The target is the sulfur relay protein TusC/DsrF from Spongiibacter.

Target sequence: MKFLYIFSQPPYSSPIAKAALDMALASAAFDQDVSLAFVGEGLLQLIQHQQPSGPHKKSQLGAINALPLYDISQVYYLQKDLAQLGLHADTLVKHASGLDQAGLQRLIAQSERVQSF

Starting antibody Fv, numbered sequentially along each chain: VH: EVQLQESGPSLVKPSQTLSLTCSVTGDSDGTYGESWIRKFPGNKLEYMGYILLFGGTAYHPSLKSRISITRDTSKNQHYLQLSSVTTEDTATYYCANLADFYWGEGTLVTVSA VL: DIVLTQSPATLSVTPGDSVSLSCRASQSKNNFLHWYQQKSHESPRLLIKYTNDSVSGIPSRFSGSGSGTDFTLSINSVETEDFGMYFCQQLGAKHITFGGGTKLEIK

Here is the predicted structure of the unmutated complex.
Amino acid sequence: MKFLYIFSQPPYSSPIAKAALDMALASAAFDQDVSLAFVGEGLLQLIQHQQPSGPHKKSQLGAINALPLYDISQVYYLQKDLAQLGLHADTLVKHASGLDQAGLQRLIAQSERVQSF
Amino acid sequence: EVQLQESGPSLVKPSQTLSLTCSVTGDSDGTYGESWIRKFPGNKLEYMGYILLFGGTAYHPSLKSRISITRDTSKNQHYLQLSSVTTEDTATYYCANLADFYWGEGTLVTVSA
Amino acid sequence: DIVLTQSPATLSVTPGDSVSLSCRASQSKNNFLHWYQQKSHESPRLLIKYTNDSVSGIPSRFSGSGSGTDFTLSINSVETEDFGMYFCQQLGAKHITFGGGTKLEIK
């Protein structure tokens, strides 16, 4: 089954971001075809050198870094939101790829289950 | 500030089961992909296997018949069992989180009569 | 299964030399190759992640490059504390593997 998880929350705003990522990891652990897309402030979850001061920052980055171990290779961020946040792609984890708006629309259309967080 | 610590016997007799514990302290980053690796006296590293947050495991094919990795999330511990050991299993054993790149200090286990 | 072949097996150098260590994968389609240093009686230390990403606390004389199946760790101006074993590690297939290692030693 083809799942798409869309993340819009920063890594330290609430436990919802971590819970959503755990759901994605669980889906992949049960051999589902999982894609992740990070939009808006959700892109902040992908920053390589997150500061450890937030109560959930280290556990969220740990889950992001574990994505390749869970065989999740389809990890995307929306390119326009990277620019709007004033970030360069090289500040993000290497296993994430840029997607334009049309690419995100196609990913949504191709997915059998779509959940936003 | 995450620390991984291996514990268990340093000497095991042939044909017995080697049992090790990895304890994780500090921040909880070590819960997403716990691994066991060993280093042989020839300075060769062998990835043995991992256990995922949800209990899924994967083992190196050469060890699959003899290895078991389990976890107790309430204690922040995970465990290695390697059955039917021989002297060729003499190695320094590490627990590690290969997602966040934390390694334990390692523990030498000698298999000898 | 993916086999990582490191060469040379041993590299003898004088401090101040610049060197390159090779890691060749039997197959690979991504940049999920990591480099570790291991000195005697120490745990492995991550030097380079994802082929060419720097790691906090690692001297800038260490750099990584490569793609596909051919990957290189470069050490610019080797220092005496750099002696030890160097391992590459592949992550991105279902089976994680380590290369056989390169021993860096003083000439």

All structures and binding effects here are computed estimates that await testing by experiment.

## Variant 1

The first variant is heavy Y32F + light T51V. Heavy Y32 hydrogen-bonds to target K18 and D22 and rests against L25, G62 and A63, while light T51 has no steady contact. The pair is a predicted loss for binding, so the starting design remains the current lead. No reliable binding pose emerges. Removal of the tyrosine hydroxyl is a plausible cause, although the light change may contribute.

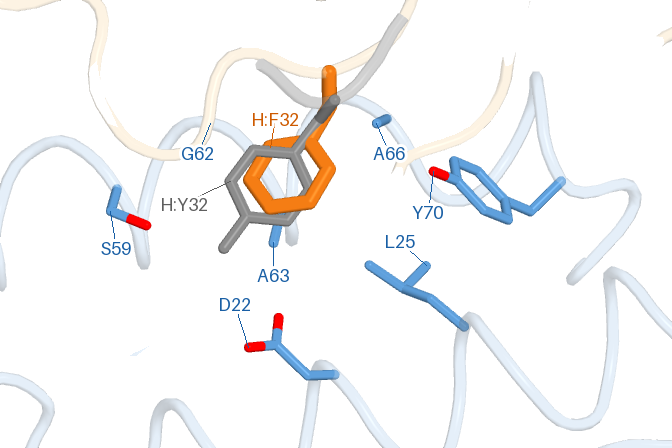
Heavy Y32F is shown with the old side chain gray, the new one orange, and target residues, including D22, L25 and Y70, blue. The close-ups each come from a single predicted structure, whose polar contacts are dashed; some don't hold up in repeat predictions, and the text doesn't count them.

## Variant 2

Heavy G56F places a ring in CDR-H2, where glycine makes no lasting contact. Set against the current lead, this variant is a stronger predicted binder, and the change is kept. Heavy F56 packs against target A29 and F30, probably burying nonpolar surface that glycine cannot reach. Nearby, heavy L53 gains packing against target L25 and Y70.

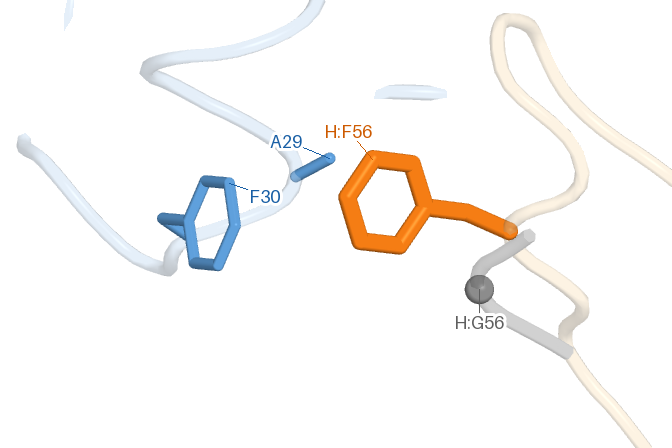
Heavy G56F is shown beside target A29 and F30.

## Variant 3

Heavy Y32Q + heavy L53F replaces the tyrosine bonded to target K18 and D22 and a leucine lying against target D22, L25 and Y70. If these changes are made, the antibody is expected to bind far worse, so neither is kept. The complex cannot be modelled with confidence. Glutamine may lack the tyrosine's reach, or phenylalanine may crowd the same patch.

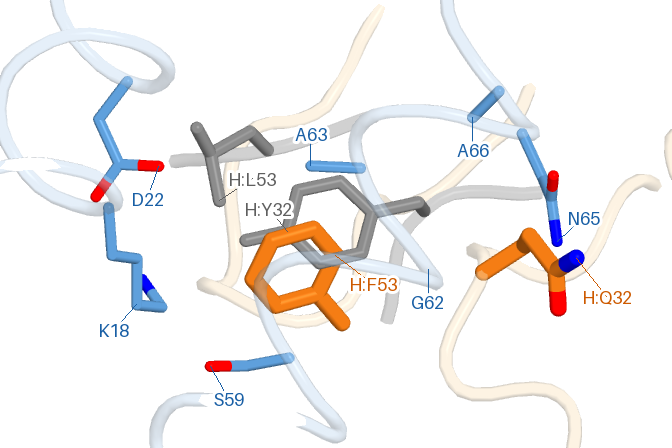
Heavy Y32Q + heavy L53F appears with target residues including K18, D22 and A66.

## Variant 4

Next comes heavy Y32V + light K94F. The tyrosine bonds to target K18 and D22; the lysine pairs with target D31 and hydrogen-bonds to the backbone of A28 and A29. Calculations indicate that the combination strongly disfavors complex formation, and it is dropped. No dependable pose is found, perhaps because neither nonpolar side chain can supply those polar bonds.

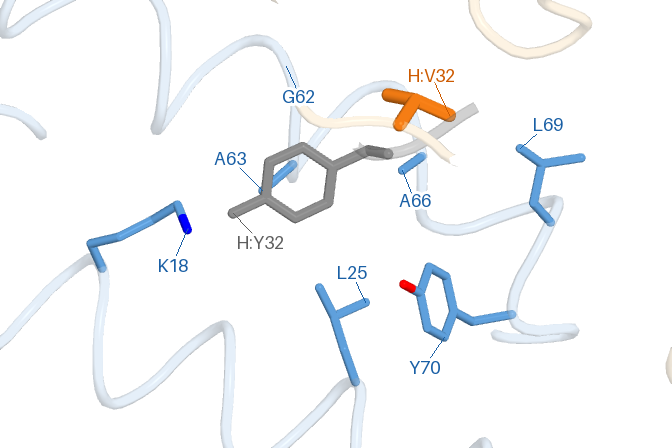
Heavy Y32V is drawn near target K18, L25, A66 and Y70.

## Variant 5

Heavy Y32Q + heavy F54L alters the same tyrosine and a phenylalanine touching target A26. Once the pair is introduced, the antibody becomes a much weaker predicted binder, and the current lead stands. The pose is again uncertain. Glutamine has now fared badly with different partners, which points toward loss of the tyrosine without isolating it.

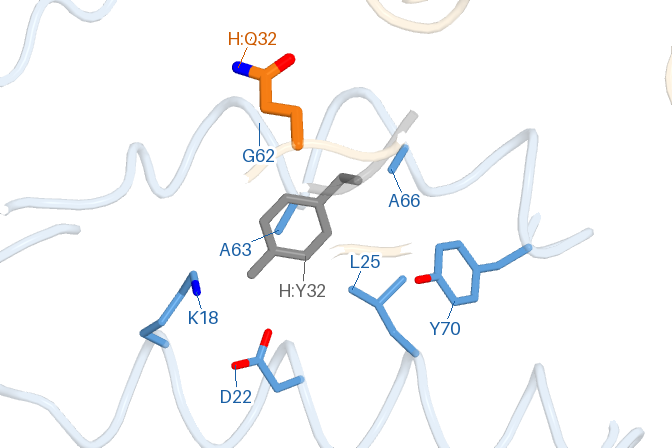
Heavy Y32Q, laid onto the earlier design's pose, is shown near target K18, D22 and L25.

## Variant 6

Heavy D29Q exchanges an aspartate touching target G62 for a longer, neutral side chain. In the prediction, this makes little difference to binding, and it is not adopted. Glutamine touches target L61 instead, suggesting that the negative charge is dispensable here.

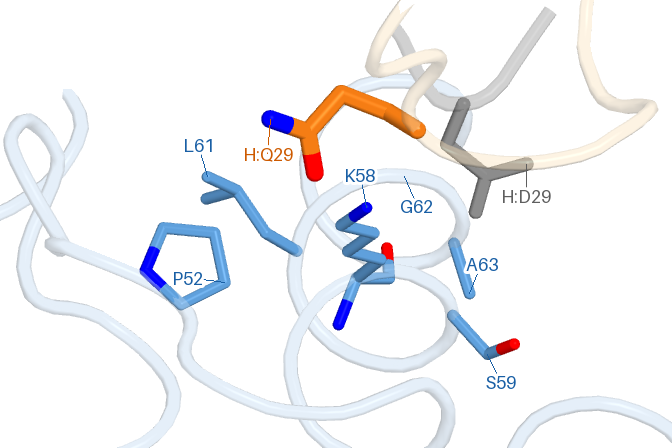
Heavy D29Q appears beside target K58, S59, L61 and G62.

## Variant 7

Light N52D + light L91Y changes an asparagine with no steady contact and a leucine resting on target P68 and L69. Compared with the current lead, the variant is a stronger binder by calculation, and both changes go forward. Light D52 forms a salt bridge with target K94, while light Y91 retains the leucine's partners. The added charge pair, the broader ring or both could account for the gain.

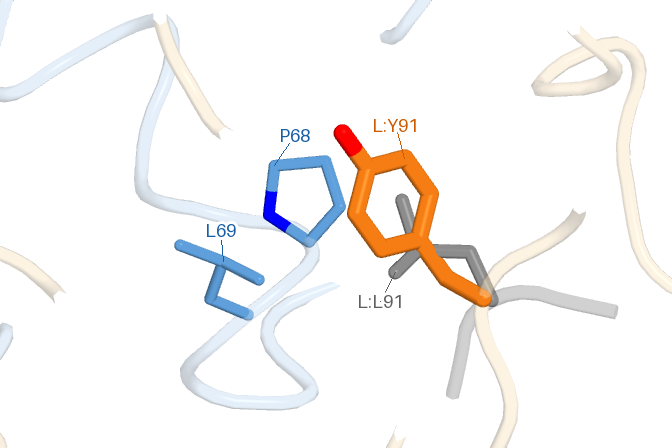
Light L91Y is shown with target P68 and L69.

## Variant 8

Heavy A99M lengthens a CDR-H3 side chain that sits against target N65 and A66. With this change, the antibody is expected to bind far worse, so alanine stays. Methionine touches the same residues, but neighboring heavy D100 loses its hydrogen bond to target N65. The likely explanation is that there is little room against this helix, and extra bulk displaces the loop.

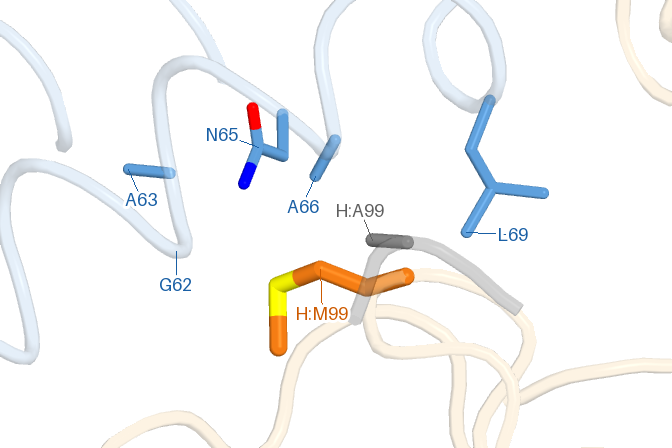
Heavy A99M is drawn with target G62, N65, A66 and L69.

## Variant 9

In heavy D29N + heavy Y32L, the outgoing aspartate contacts target K58 and S59, and the tyrosine links target K18 and D22 with the G62–A66 helix. Calculations show the pair strongly disfavoring the complex, and it is discarded. Asparagine touches only target S59, and leucine only target A63. Since heavy position 29 tolerates glutamine, the missing tyrosine is the likelier cause.

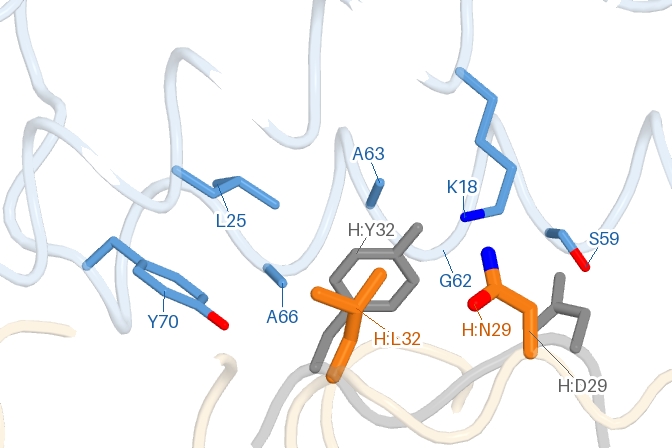
Heavy D29N + heavy Y32L appears near target K18, L25, S59 and A63.

## Variant 10

Heavy L53R + heavy A99V replaces the leucine on target D22, L25 and Y70 and the alanine on target N65 and A66. With both in place, predicted binding becomes weaker, and the current lead is retained. Valine keeps the alanine's contacts. Arginine forms a salt bridge with target D22 but approaches the positive K18, and heavy Y32 loses its hydrogen bonds to those residues. The new bridge may cost more than it returns.

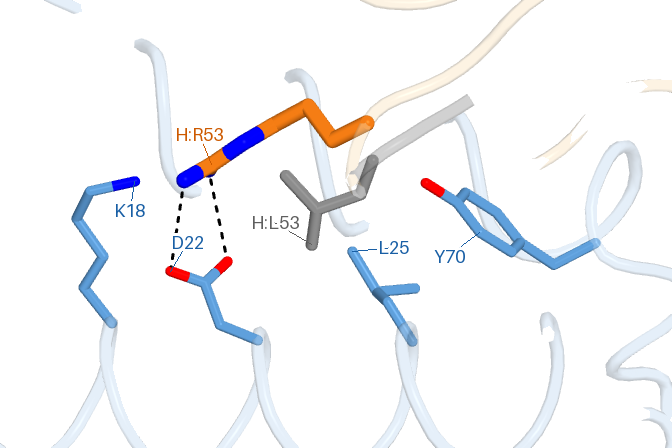
Heavy L53R is shown among target K18, D22, L25 and Y70.

## Variant 11

Heavy D29V + heavy L53Y changes the aspartate beside target K58 and S59 along with that same leucine. The modelled result is a loss for binding, and neither change is kept. Valine makes no steady contact and the pose shifts. Heavy Y53 hydrogen-bonds to target K18 and D22 in place of heavy Y32, so the tyrosines appear to compete for partners.

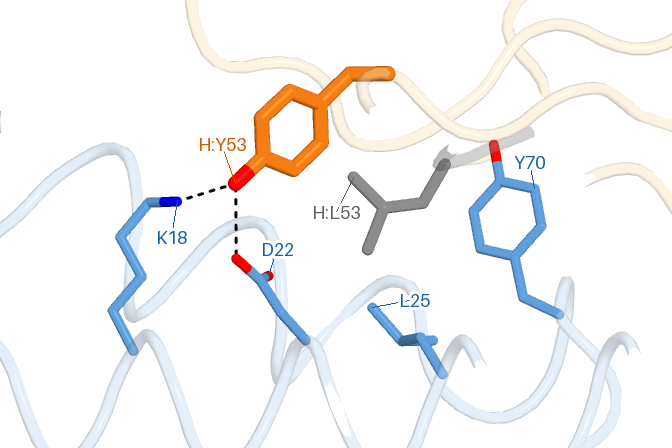
Heavy L53Y appears with target K18, D22, L25 and Y70.

## Variant 12

Light K29S + light A93S replaces a lysine salt-bridged to target D71 and an alanine that just grazes it. Relative to the current lead, this variant is a far weaker predicted binder and is set aside. It has no trustworthy pose to inspect, but losing the charge pair is a reasonable explanation.

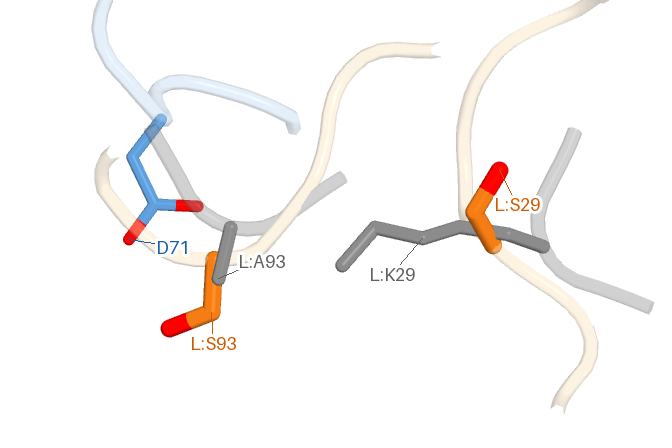
Light K29S + light A93S is drawn beside target D71.

## Variant 13

Light A93R + light K94R alters the alanine near target D71 and the lysine that engages target D31 and the A28 backbone. If both changes are made, the antibody is expected to bind better, and this becomes the current lead. Light R94 keeps the bridge to target D31, packs against A29 and hydrogen-bonds to its backbone. Light R93 only brushes target D31 and D71, though its charge may suit these acidic neighbors.

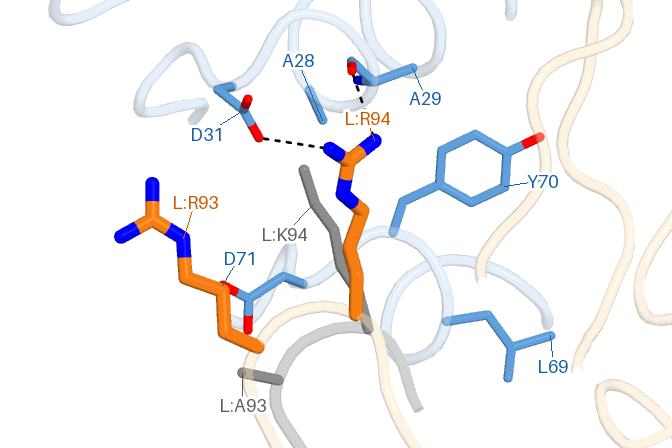
Light A93R + light K94R is shown with target A28, A29, D31 and D71.

## Variant 14

Heavy L53Y + light G92T replaces the leucine on target D22, L25 and Y70 and a glycine in marginal contact with target D71. By calculation, the pair disfavors complex formation, and it is not retained. Threonine still scarcely reaches target D71. Tyrosine hydrogen-bonds to target D22 but gives up L25 and Y70, which may be a poor exchange.

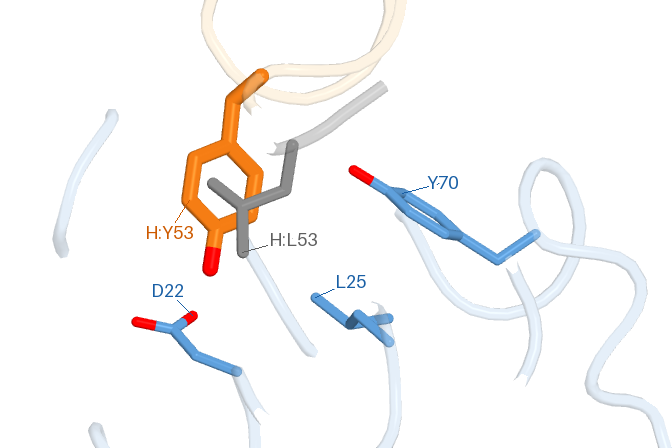
Heavy L53Y is drawn near target D22, L25 and Y70.

## Variant 15

Heavy G33D + light G92T adds side chains to glycines that skim target L69 and D71, respectively. Once they are introduced, the antibody becomes a weaker predicted binder, so the glycines stay. Aspartate lies against target L69, threonine has no steady contact, and light K29 loses its bridge to target D71. Either the charge against a nonpolar residue or the broken bridge could be responsible.

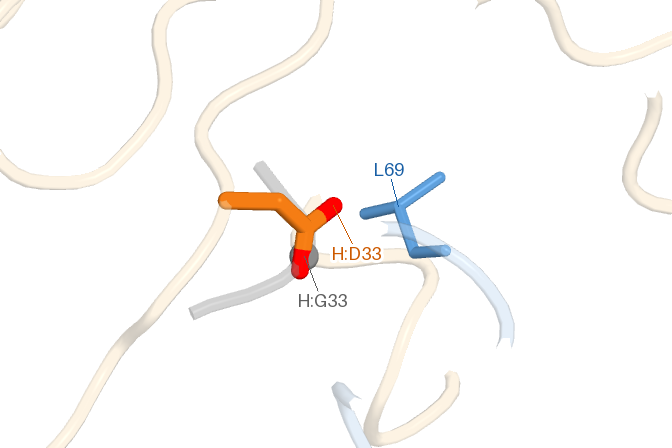
Heavy G33D appears beside target L69.

## Variant 16

Heavy L53Y + heavy A99V enlarges the leucine touching target D22, L25 and Y70 and the alanine touching target N65 and A66. The prediction is a large loss for binding, leaving the current lead unchanged. Tyrosine bonds to target K18 and D22 but no longer packs against L25 or Y70. Valine additionally reaches target G62, while heavy D100 loses its bond to target N65. As with methionine, crowding may play a part.

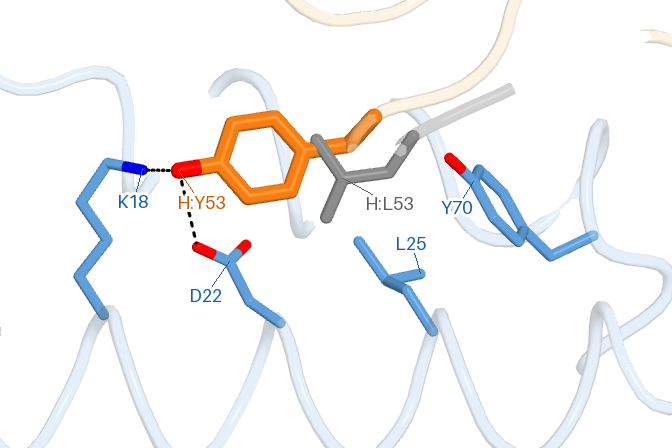
Heavy L53Y is shown alongside target K18, D22, L25 and Y70.

## Variant 17

Light N31A + light G92T changes an asparagine with no lasting contact and the glycine bordering target D71. Set against the current lead, the variant is a weaker predicted binder and is dropped. Neither new residue makes steady contact, so direct interactions do not explain the result. However, light K29 loses target D71, and light F32 loses target P68 and S73, suggesting a disturbed CDR-L1.

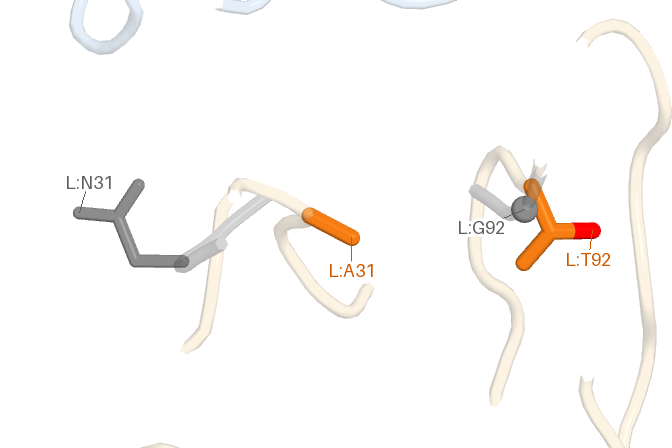
Light N31A + light G92T is shown with no target residue close enough to draw.

## The resulting design

The best design is variant 13, which carries heavy G56F + light N52D + light L91Y + light A93R + light K94R. It is predicted to bind far better than the starting antibody, with moderate confidence in the modelled interface.

Final sequence: VH: EVQLQESGPSLVKPSQTLSLTCSVTGDSDGTYGESWIRKFPGNKLEYMGYILLFGFTAYHPSLKSRISITRDTSKNQHYLQLSSVTTEDTATYYCANLADFYWGEGTLVTVSA VL: DIVLTQSPATLSVTPGDSVSLSCRASQSKNNFLHWYQQKSHESPRLLIKYTDDSVSGIPSRFSGSGSGTDFTLSINSVETEDFGMYFCQQYGRRHITFGGGTKLEIK

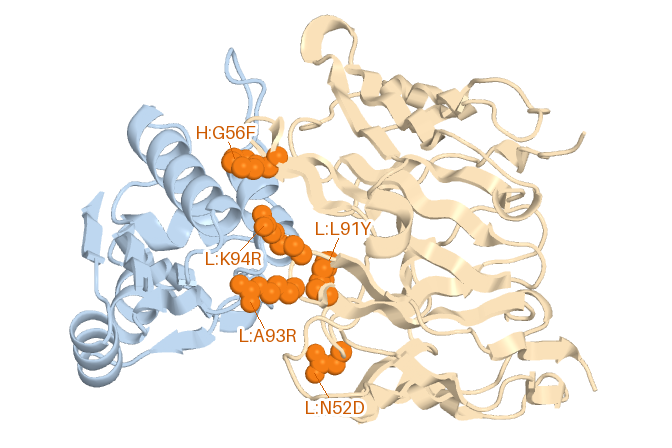
The final complex shows the target in pale blue, the antibody in pale orange, and side chains that differ from the start as orange spheres.

## What the target asks of a binder

The predictions favor tyrosine at heavy 32, where it can hydrogen-bond to target K18 and D22 while its ring packs against the helices. They also favor nonpolar coverage: leucine at heavy 53 for target L25 and Y70, and phenylalanine at heavy 56 for target A29 and F30, the only gain traced to a single change. Tyrosine at light 91 is compatible with target P68 and L69. At heavy 99, the small alanine seems to let heavy D100 reach target N65.

Around this core, the favored designs match charges, with light K29 facing target D71, light R94 facing target D31, and light D52 facing target K94.

The predictions argue against replacing heavy Y32, enlarging heavy L53 or A99, removing the positive charge at light 29 or 94, and introducing heavy G33D or light G92T. Except for heavy A99M, these warnings rest on paired changes, so each residue's share of the loss remains an inference.